# Substitutions in a minibinder against a Salinimonas STAS/SEC14 domain-containing protein

The surface covered by the binder comprised the N-terminus, neighbouring loops and parts of two helices of a STAS/SEC14 domain-containing protein from Salinimonas. It offered nonpolar side chains interspersed with charged ones.

Target sequence: MFEAHGSFKATIHKNVLLVDIIGPWNLETAIEYQHFIEEITAPLVGSPWAMITDLYDWELYTPDCYPIIHQLVNKCIENGLQREAVVSPEKSVKRRPFQVDRAQYPQFTRSFFTQYDQARQWLAGQNFIAPEN

Starting minibinder, 70 residues: MSEEEIKKLIEKALEMIKEFFGDLGDLKKVEFDEKERRATFIYEDSGEIIEVLFAVSEDGELEELMLRVR

The predicted pose of the binder on its target:
């Protein structure tokens, strides 16, 4: 029996959701994340918003997490999410789960960066202001 | 478990890894711990170490899995 199930930290600054995902995730963690993100982003619904997702401390998630996370991201997009900046080492296996095509949502763009400041500057170009780190 | 049963278990696990995760790079280690009933597969890809662990049931079936990236 495996004990690790990972964790996350999420905060909102103006119209930007900031997320650190941490450790190896199992299904329980993905469901907890789904519920938490839906709750804290409720005030953002109806207007454009963005997010930064930091993968540096993350150790992937099991296959049964994929539908939960996919559905959550789709719901967020329908609720106004327009940009997601993903922060990870450039050639990390951690980027693969985030390289999912969402052509049905032309209003949404996901981009990859190795540094938080690069992600922040990319979002600032569309008036999504994240805090300086 | 017999040597033959362990071999079949490992072959099945490798097929599942390929199906679930695709190419994880170079397979560096395969280990079956009979006492803990765990099968461990260690890959290296682009400087990352990816560990895939399977729990194995008393009946010799692959069960829950976990990944780690270091």
């Amino acid at each position: 029996m495996f004990e690790a199930h990972g964790s996350f930290k999420a905060t909102i600054h103006k119209n930007v959701l900031l997320v650190d995902i941490i450790g190896p995730w199992n299904l329980e963690t993905a469901i907890e994340y789904q519920h938490f993100i839906e709750e804290i982003t409720a005030p953002l619904v109806g207007s454009p918003w963005a997010m930064i997702t930091d993968l540096y401390d993350w150790e992937l998630y099991t296959p049964d997490c994929y539908p939960i996370i996919h559905q959550l991201v789709n719901k967020c997009i329908e609720n106004g999410l327009q940009r997601e900046a993903v922060v990870s080492p450039e050639k990390s296996v951690k980027r693969r789960p985030f390289q999912v095509d969402r052509a049905q949502y032309p209003q949404f763009t996901r981009s990859f960066f190795t540094q938080y400041d690069q992600a922040r500057q990319w979002l600032a170009g569309q008036n999504f202001i994240a805090p300086e780190n | 478990m017999s040597e033959e049963e362990i071999k079949k278990l490992i072959e099945k696990a490798l097929e599942m890894i390929k199906e679930f995760f695709g190419d994880l790079g170079d397979l560096k280690k395969v280990e079956f711990d009979e006492k803990e009933r765990r099968a461990t597969f260690i890959y290296e890809d682009s400087g990352e170490i990816i560990e895939v662990l399977f729990a194995v049931s008393e009946d010799g079936e692959l069960e829950e899995l976990m990944l780690r990236v270091r």

Initially, the binder's first helix rested on target Pro63, while its strands reached target Phe2, the Glu59 loop and the stretch from Ser92 to Arg96. All structures and binding effects described here were predicted computationally, and none was measured. Each mutant was made from, and compared with, the best design so far, termed the working design.

## 1. F21L + E51D

Binder Phe21, in the first helix, lay against target Pro63, whereas Glu51, in the third strand, had no lasting target contact. The mutant scored above the starting design, and both substitutions were carried forward. Leu21 touched target Leu60 and made a backbone hydrogen bond to Arg96. The smaller leucine may have seated the helix better, although its effect was not isolated.

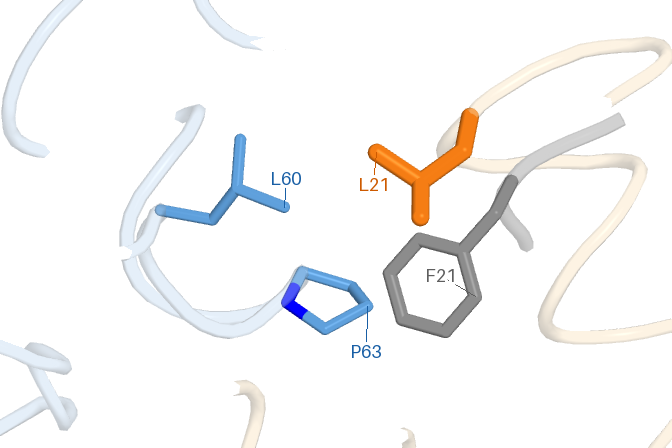
F21L, with the old side chain in gray, the new one in orange, and target Leu60 and Pro63 in blue. Only one of the repeated predictions is pictured each time, with dashes for its possible hydrogen bonds; only those that persist from model to model count as bonds in the text.

## 2. F20M + E64Q

The binder's helical Phe20 contacted target Thr62 and Pro63; its fourth-strand Glu64 touched target Met1 and Phe2, hydrogen-bonding to the latter's backbone. Predicted affinity was lower. Met20 reached target Tyr61, Pro63 and Pro97, and Gln64 moved to target Thr62. Losing either the aromatic ring or the N-terminal contacts could have been responsible.

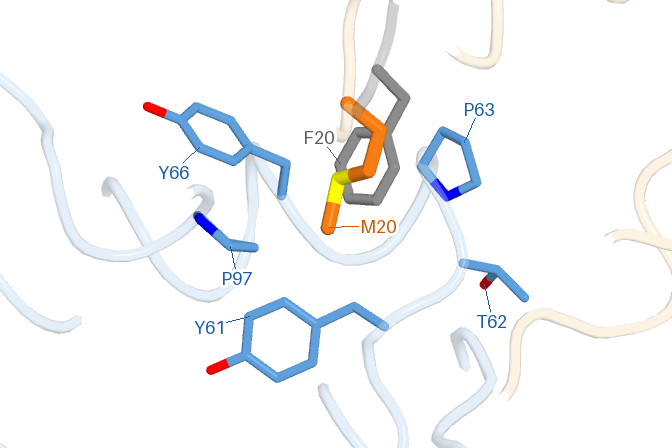
F20M beside target Tyr61, Thr62, Pro63 and Pro97.

## 3. F20H + E48R

Binder Phe20, on target Thr62 and Pro63, was replaced along with third-strand Glu48, which hydrogen-bonded to target Ser92 and the Val93 backbone. The calculation strongly disfavored the pair. No reliable binding arrangement emerged, perhaps because arginine cannot accept hydrogen bonds as a carboxylate does.

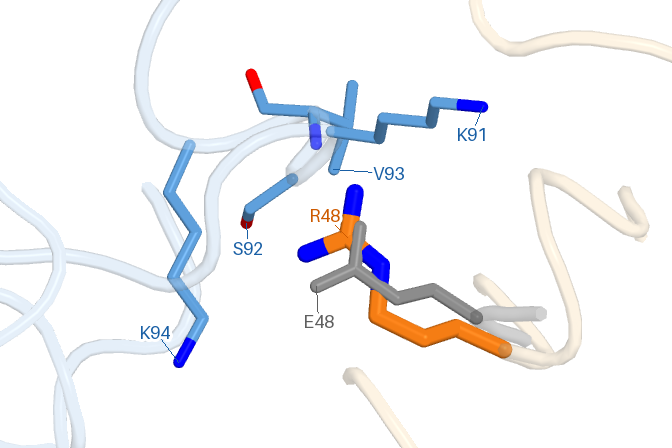
E48R near target Ser92 and Val93.

## 4. F20A + E48D

The same binder residues, which faced target Pro63 and Ser92 respectively, were both shortened. This mutant scored far below the working design and could not be placed with confidence. Alanine presumably removed packing surface, while aspartate may have been too short for the hydrogen bonds.

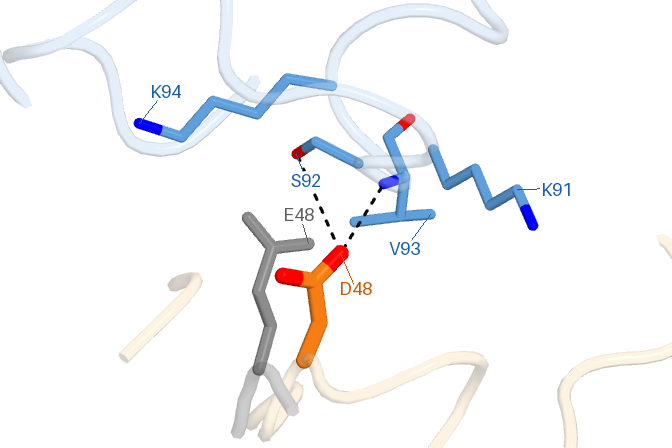
E48D alongside target residues Lys91 to Lys94.

## 5. R68N + V69E

In the binder's fourth strand, Arg68 grazed target Glu59, while Val69 made a backbone hydrogen bond to it and contacted target Glu59, Leu60 and Lys94. A much weaker binder was predicted. Its position was uncertain, but a new carboxylate beside target Glu59 and the nonpolar Leu60 would plausibly be costly.

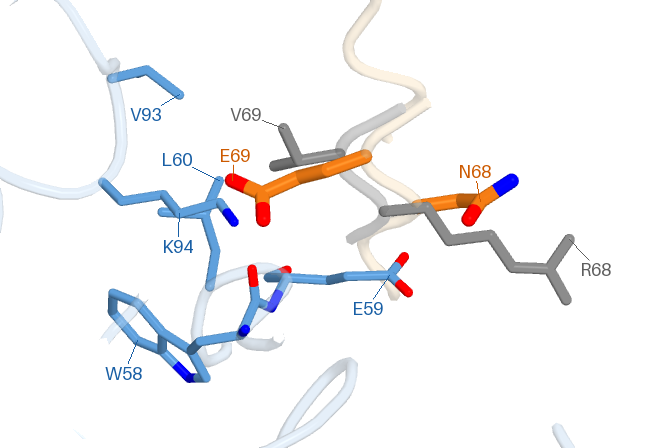
R68N + V69E near target Glu59, Leu60 and Lys94.

## 6. D23N + E64Q

Amides replaced two binder acids: Asp23, a loop residue with a backbone hydrogen bond to target Arg96, and Glu64, at the target's N-terminus. The mutant scored below the working design. Asn23 kept its bond, but Gln64 touched only target Met1, and binder Val69 lost target Glu59. Looser attachment of the fourth strand was a possible cause.

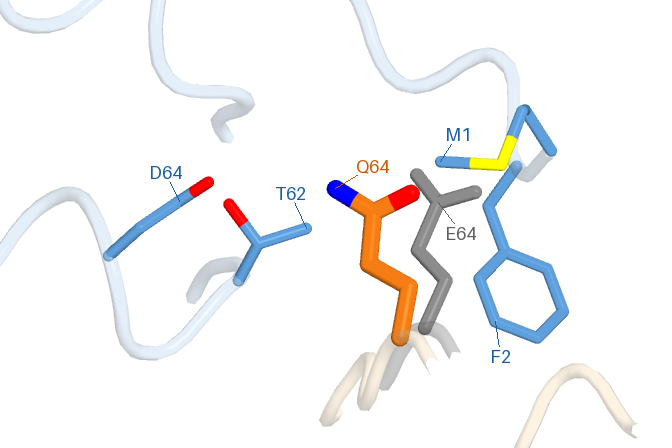
E64Q with target Met1, Phe2, Thr62 and Asp64.

## 7. L21W + A55R

Larger residues replaced binder Leu21, on target Leu60, and third-strand Ala55, on target Phe2. The combination was disfavored by the calculation. Arg55 still met target Phe2, while Trp21 exchanged target Leu60 for Pro63, resembling the original phenylalanine. Aromatic rings here may have been too bulky to settle against target Leu60.

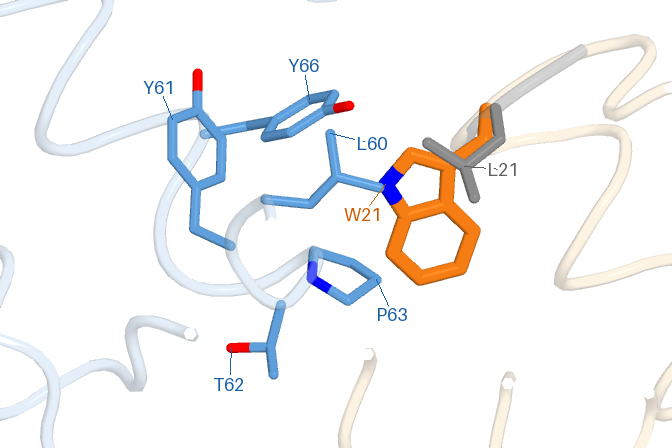
L21W beside target Leu60, Pro63 and Tyr66.

## 8. L21F + R68L

Binder Leu21, which touched target Leu60, reverted to phenylalanine, and Arg68, in glancing contact with target Glu59, became leucine. Predicted affinity was far lower, and no dependable complex was obtained. Added bulk in the helix and loss of a positive charge near target Glu59 may both have contributed.

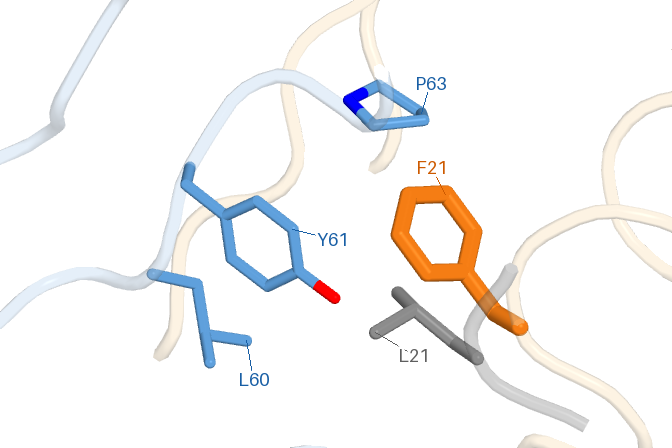
L21F with target Leu60, Tyr61 and Pro63.

## 9. R38E + I50A

Arg38, in the binder's second strand, lay against target Phe2, and Ile50, in its third, against target Val93. The mutant was expected to be a much weaker binder. Its placement remained unresolved, so a gap beside target Val93 and an unsuitable charge reversal were only candidate explanations.

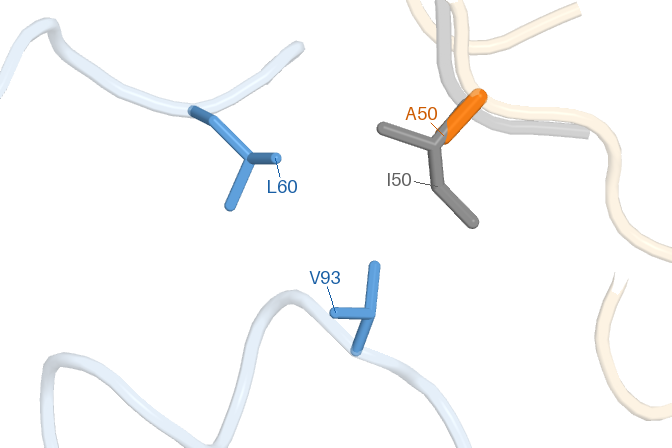
I50A near target Leu60 and Val93.

## 10. F20M + L53F

This mutant altered binder Phe20, on target Thr62 and Pro63, and third-strand Leu53, on target Phe2. It scored far below the working design, with no trustworthy binding geometry. The added ring might have crowded target Phe2, though its effect could not be separated from that of methionine.

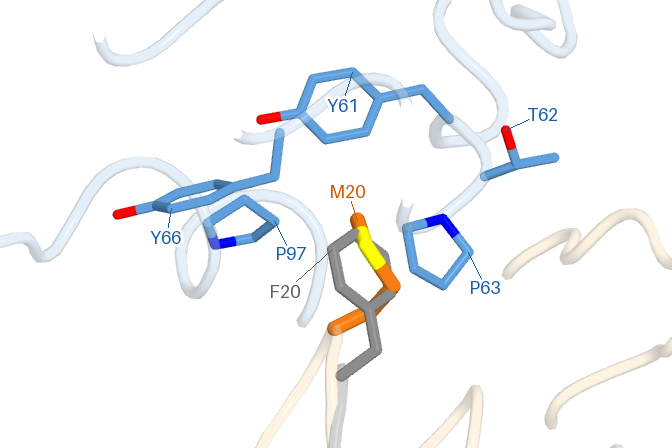
F20M among target Tyr61, Pro63, Tyr66 and Pro97.

## 11. F20E + E64Y

Glutamate replaced binder Phe20 beside target Pro63, and tyrosine replaced binder Glu64 beside target Met1 and Phe2. Predicted affinity fell sharply, and the binder's orientation was left in doubt. A charge against the proline ring probably suited the site poorly; the tyrosine's role was unclear.

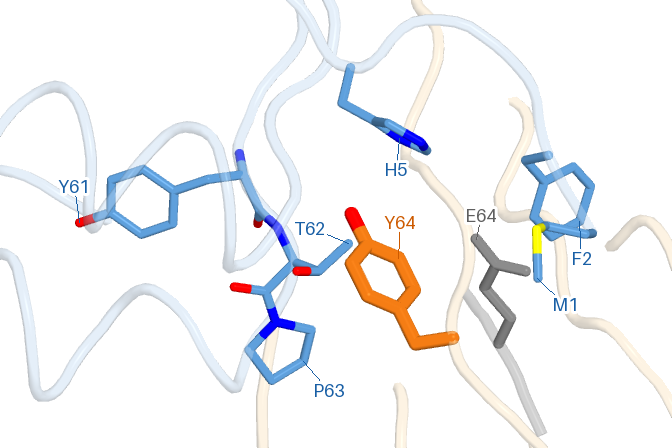
E64Y with target Met1, Phe2, His5 and Pro63.

## 12. V69I

Binder Val69, which contacted target Glu59, Leu60 and Lys94, was enlarged by one carbon. The calculation disfavored the substitution. Ile69 retained target Leu60 and Lys94 but lost Glu59, including the backbone hydrogen bond, suggesting that the extra bulk displaced the end of the strand.

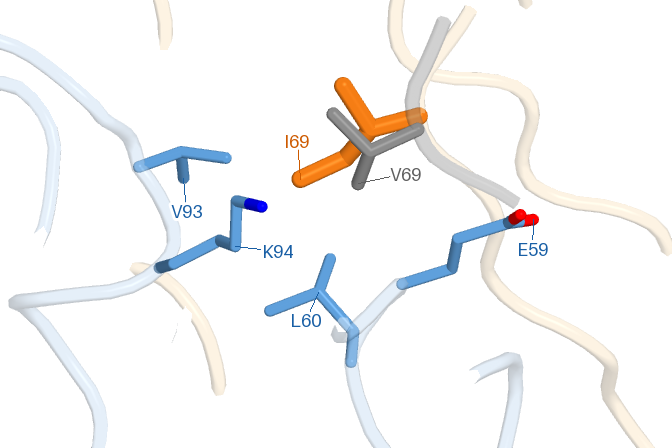
V69I among target Glu59, Leu60, Val93 and Lys94.

## 13. D23E

Binder Asp23, linked to target Arg96 by a backbone hydrogen bond, was lengthened without changing its charge. Predicted affinity was higher, and Glu23 entered the working design. The bond persisted, so local contacts did not explain the gain. Elsewhere, binder Leu21 reached target Pro97, and binder Met66 and Arg68 reached target Pro24, although Val69 lost its bond to target Glu59.

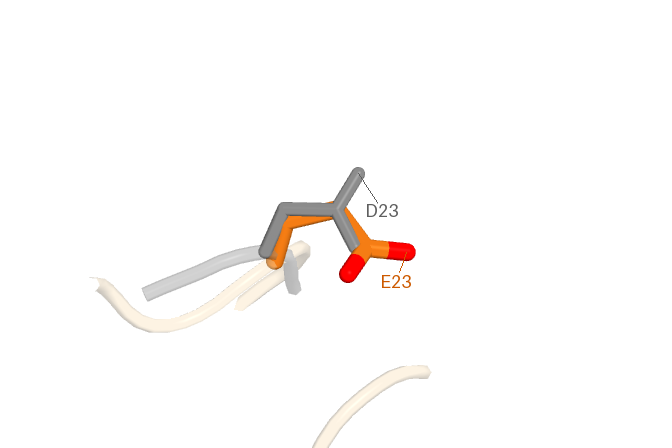
D23E, with no target residue near enough to be drawn.

## 14. F20Y

A hydroxyl was added to binder Phe20, which now touched target Tyr61, Pro63, Tyr66 and Pro97. The result scored below the working design. Tyr20 kept only target Pro63, and binder Leu21 lost target Leu60 and Pro97. In this background, the hydroxyl apparently disturbed packing without finding a partner on the target.

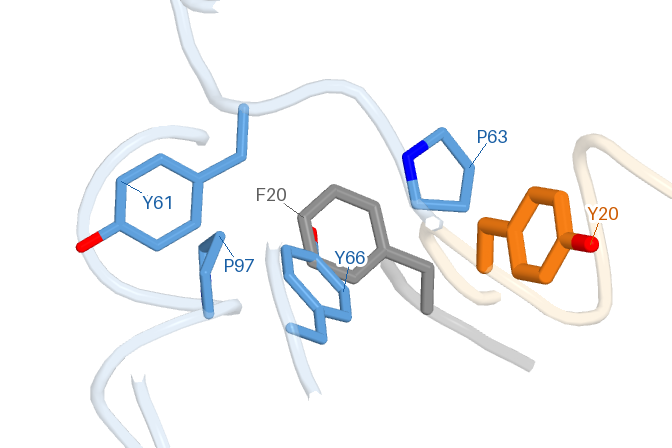
F20Y beside target Tyr61, Pro63, Tyr66 and Pro97.

## 15. M66A

Met66, in the binder's fourth strand, spanned target Phe2 and Pro24. Its truncation was expected to give a weaker binder. Ala66 reached only target Phe2, and binder Glu64 lost its hydrogen bond to that residue's backbone. Methionine's length probably helped to hold the strand against both target loops.

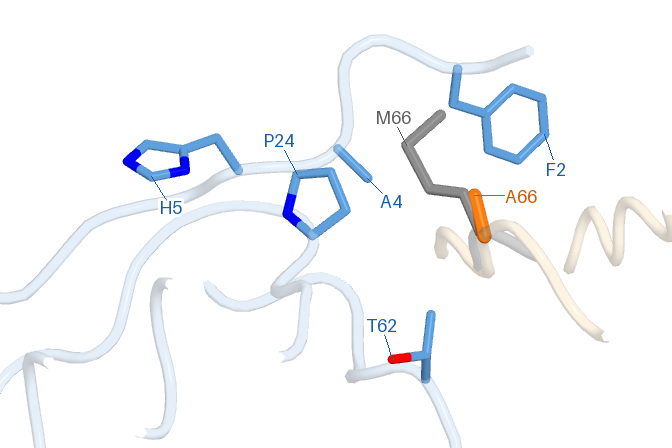
M66A with target Phe2, Ala4, His5 and Pro24.

## 16. E23D + D45F

Binder Glu23, with its backbone hydrogen bond to target Arg96, reverted to aspartate, while second-strand Asp45, salt-bridged to the same arginine, became phenylalanine. The calculation favored this mutant, which became the working design. Asp23 kept the bond, Phe45 lay against target Arg96, and binder Val69 regained its bond to target Glu59.

Only D45F distinguished this sequence from the first mutant, which had already been surpassed, so the phenylalanine could be credited. A cation–π interaction may have served better than the salt bridge.

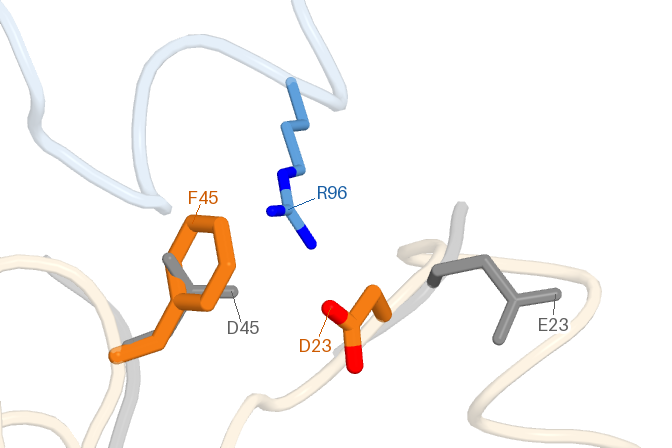
E23D + D45F with target Arg96.

## 17. E48D + L67F

Binder Glu48 hydrogen-bonded to target Ser92 and Val93, and fourth-strand Leu67 rested on target Leu60. Predicted affinity was much lower after their replacement. Phe67 spread across target Leu60, Tyr61 and Thr62, but Asp48 only brushed its former partners. As in the earlier E48D mutant, the shortened acid was a likely, though not isolated, cause.

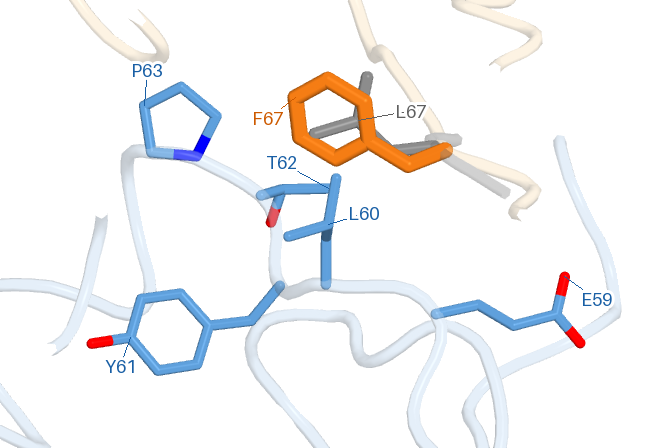
L67F alongside target residues Glu59 to Pro63.

## 18. F20Y + E64I

Before substitution, binder Phe20 contacted target Tyr61, Pro63 and Tyr66, and binder Glu64 contacted target Met1 and Phe2. The mutant scored above the working design, and both substitutions were retained. Tyr20 hydrogen-bonded to the backbone of target Tyr61, and Ile64 joined it against target Pro63. Since F20Y alone had been disfavored, isoleucine may have shifted the binder enough to give the hydroxyl a partner.

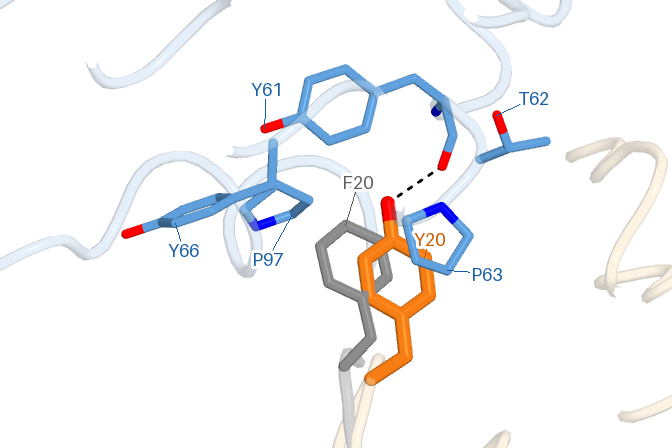
F20Y near target Tyr61, Thr62, Pro63 and Tyr66.

## 19. I64E

Binder Ile64, on target Pro63, was returned to glutamate with Tyr20 left in place. The calculation strongly disfavored the reversion. Glu64 went back to target Met1 and Phe2, while binder Leu67 lost target Thr62 and binder Arg68 lost a salt bridge to target Glu59. This isolated the value of isoleucine in this background, probably as a nonpolar partner for the proline.

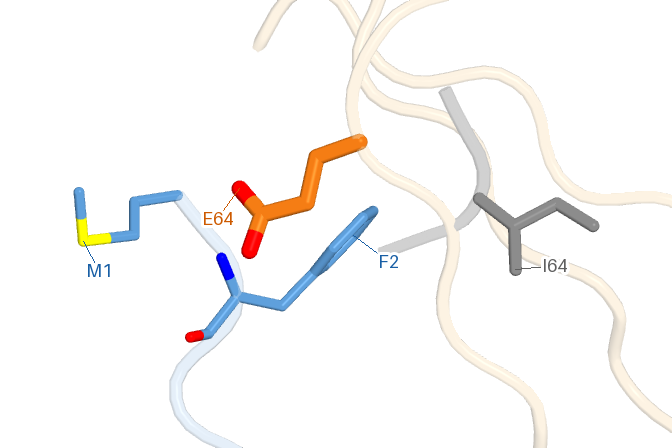
I64E beside target Met1 and Phe2.

## The final design and the target's preferences

The best design was mutant 18, which carried F20Y + F21L + D45F + E51D + E64I. It scored far above the starting design, and its interface was predicted with confidence.

Final sequence: MSEEEIKKLIEKALEMIKEYLGDLGDLKKVEFDEKERRATFIYEFSGEIIDVLFAVSEDGELEILMLRVR

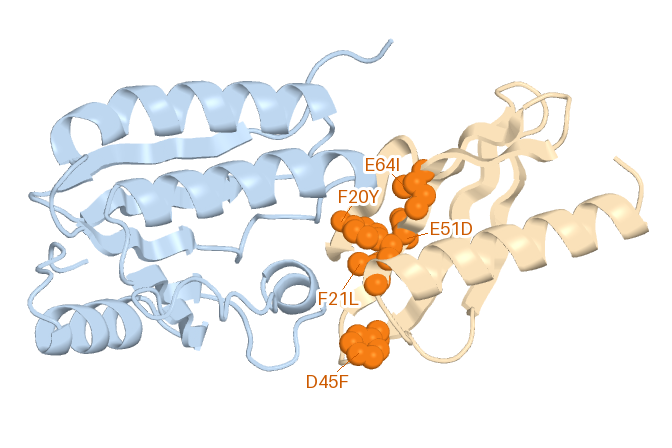
The final complex, with the target in pale blue, the binder in pale orange and side chains that differ from the start as orange spheres.

The predictions favored nonpolar coverage of the target from Leu60 to Pro63, supplied by binder Leu21, Ile64, Leu67 and a six-membered aromatic ring at position 20. Tyrosine was favored there only alongside Ile64. Along the fourth strand, the preferred residues were a long Met66 against target Pro24, a positive Arg68 near target Glu59, and a compact Val69 that allowed backbone hydrogen bonding. The target stretch from Ser92 to Arg96 was best served by binder Glu48 as a hydrogen-bond acceptor, with nonpolar Ile50 on target Val93 and aromatic Phe45 on target Arg96.

Single substitutions argued against truncating binder Met66, enlarging Val69 or restoring Glu64 alongside Tyr20. Less directly, because the evidence came from paired substitutions, the predictions disfavored small or charged residues at binder position 20, aromatic rings at 21, and shortening Glu48 or reversing its charge.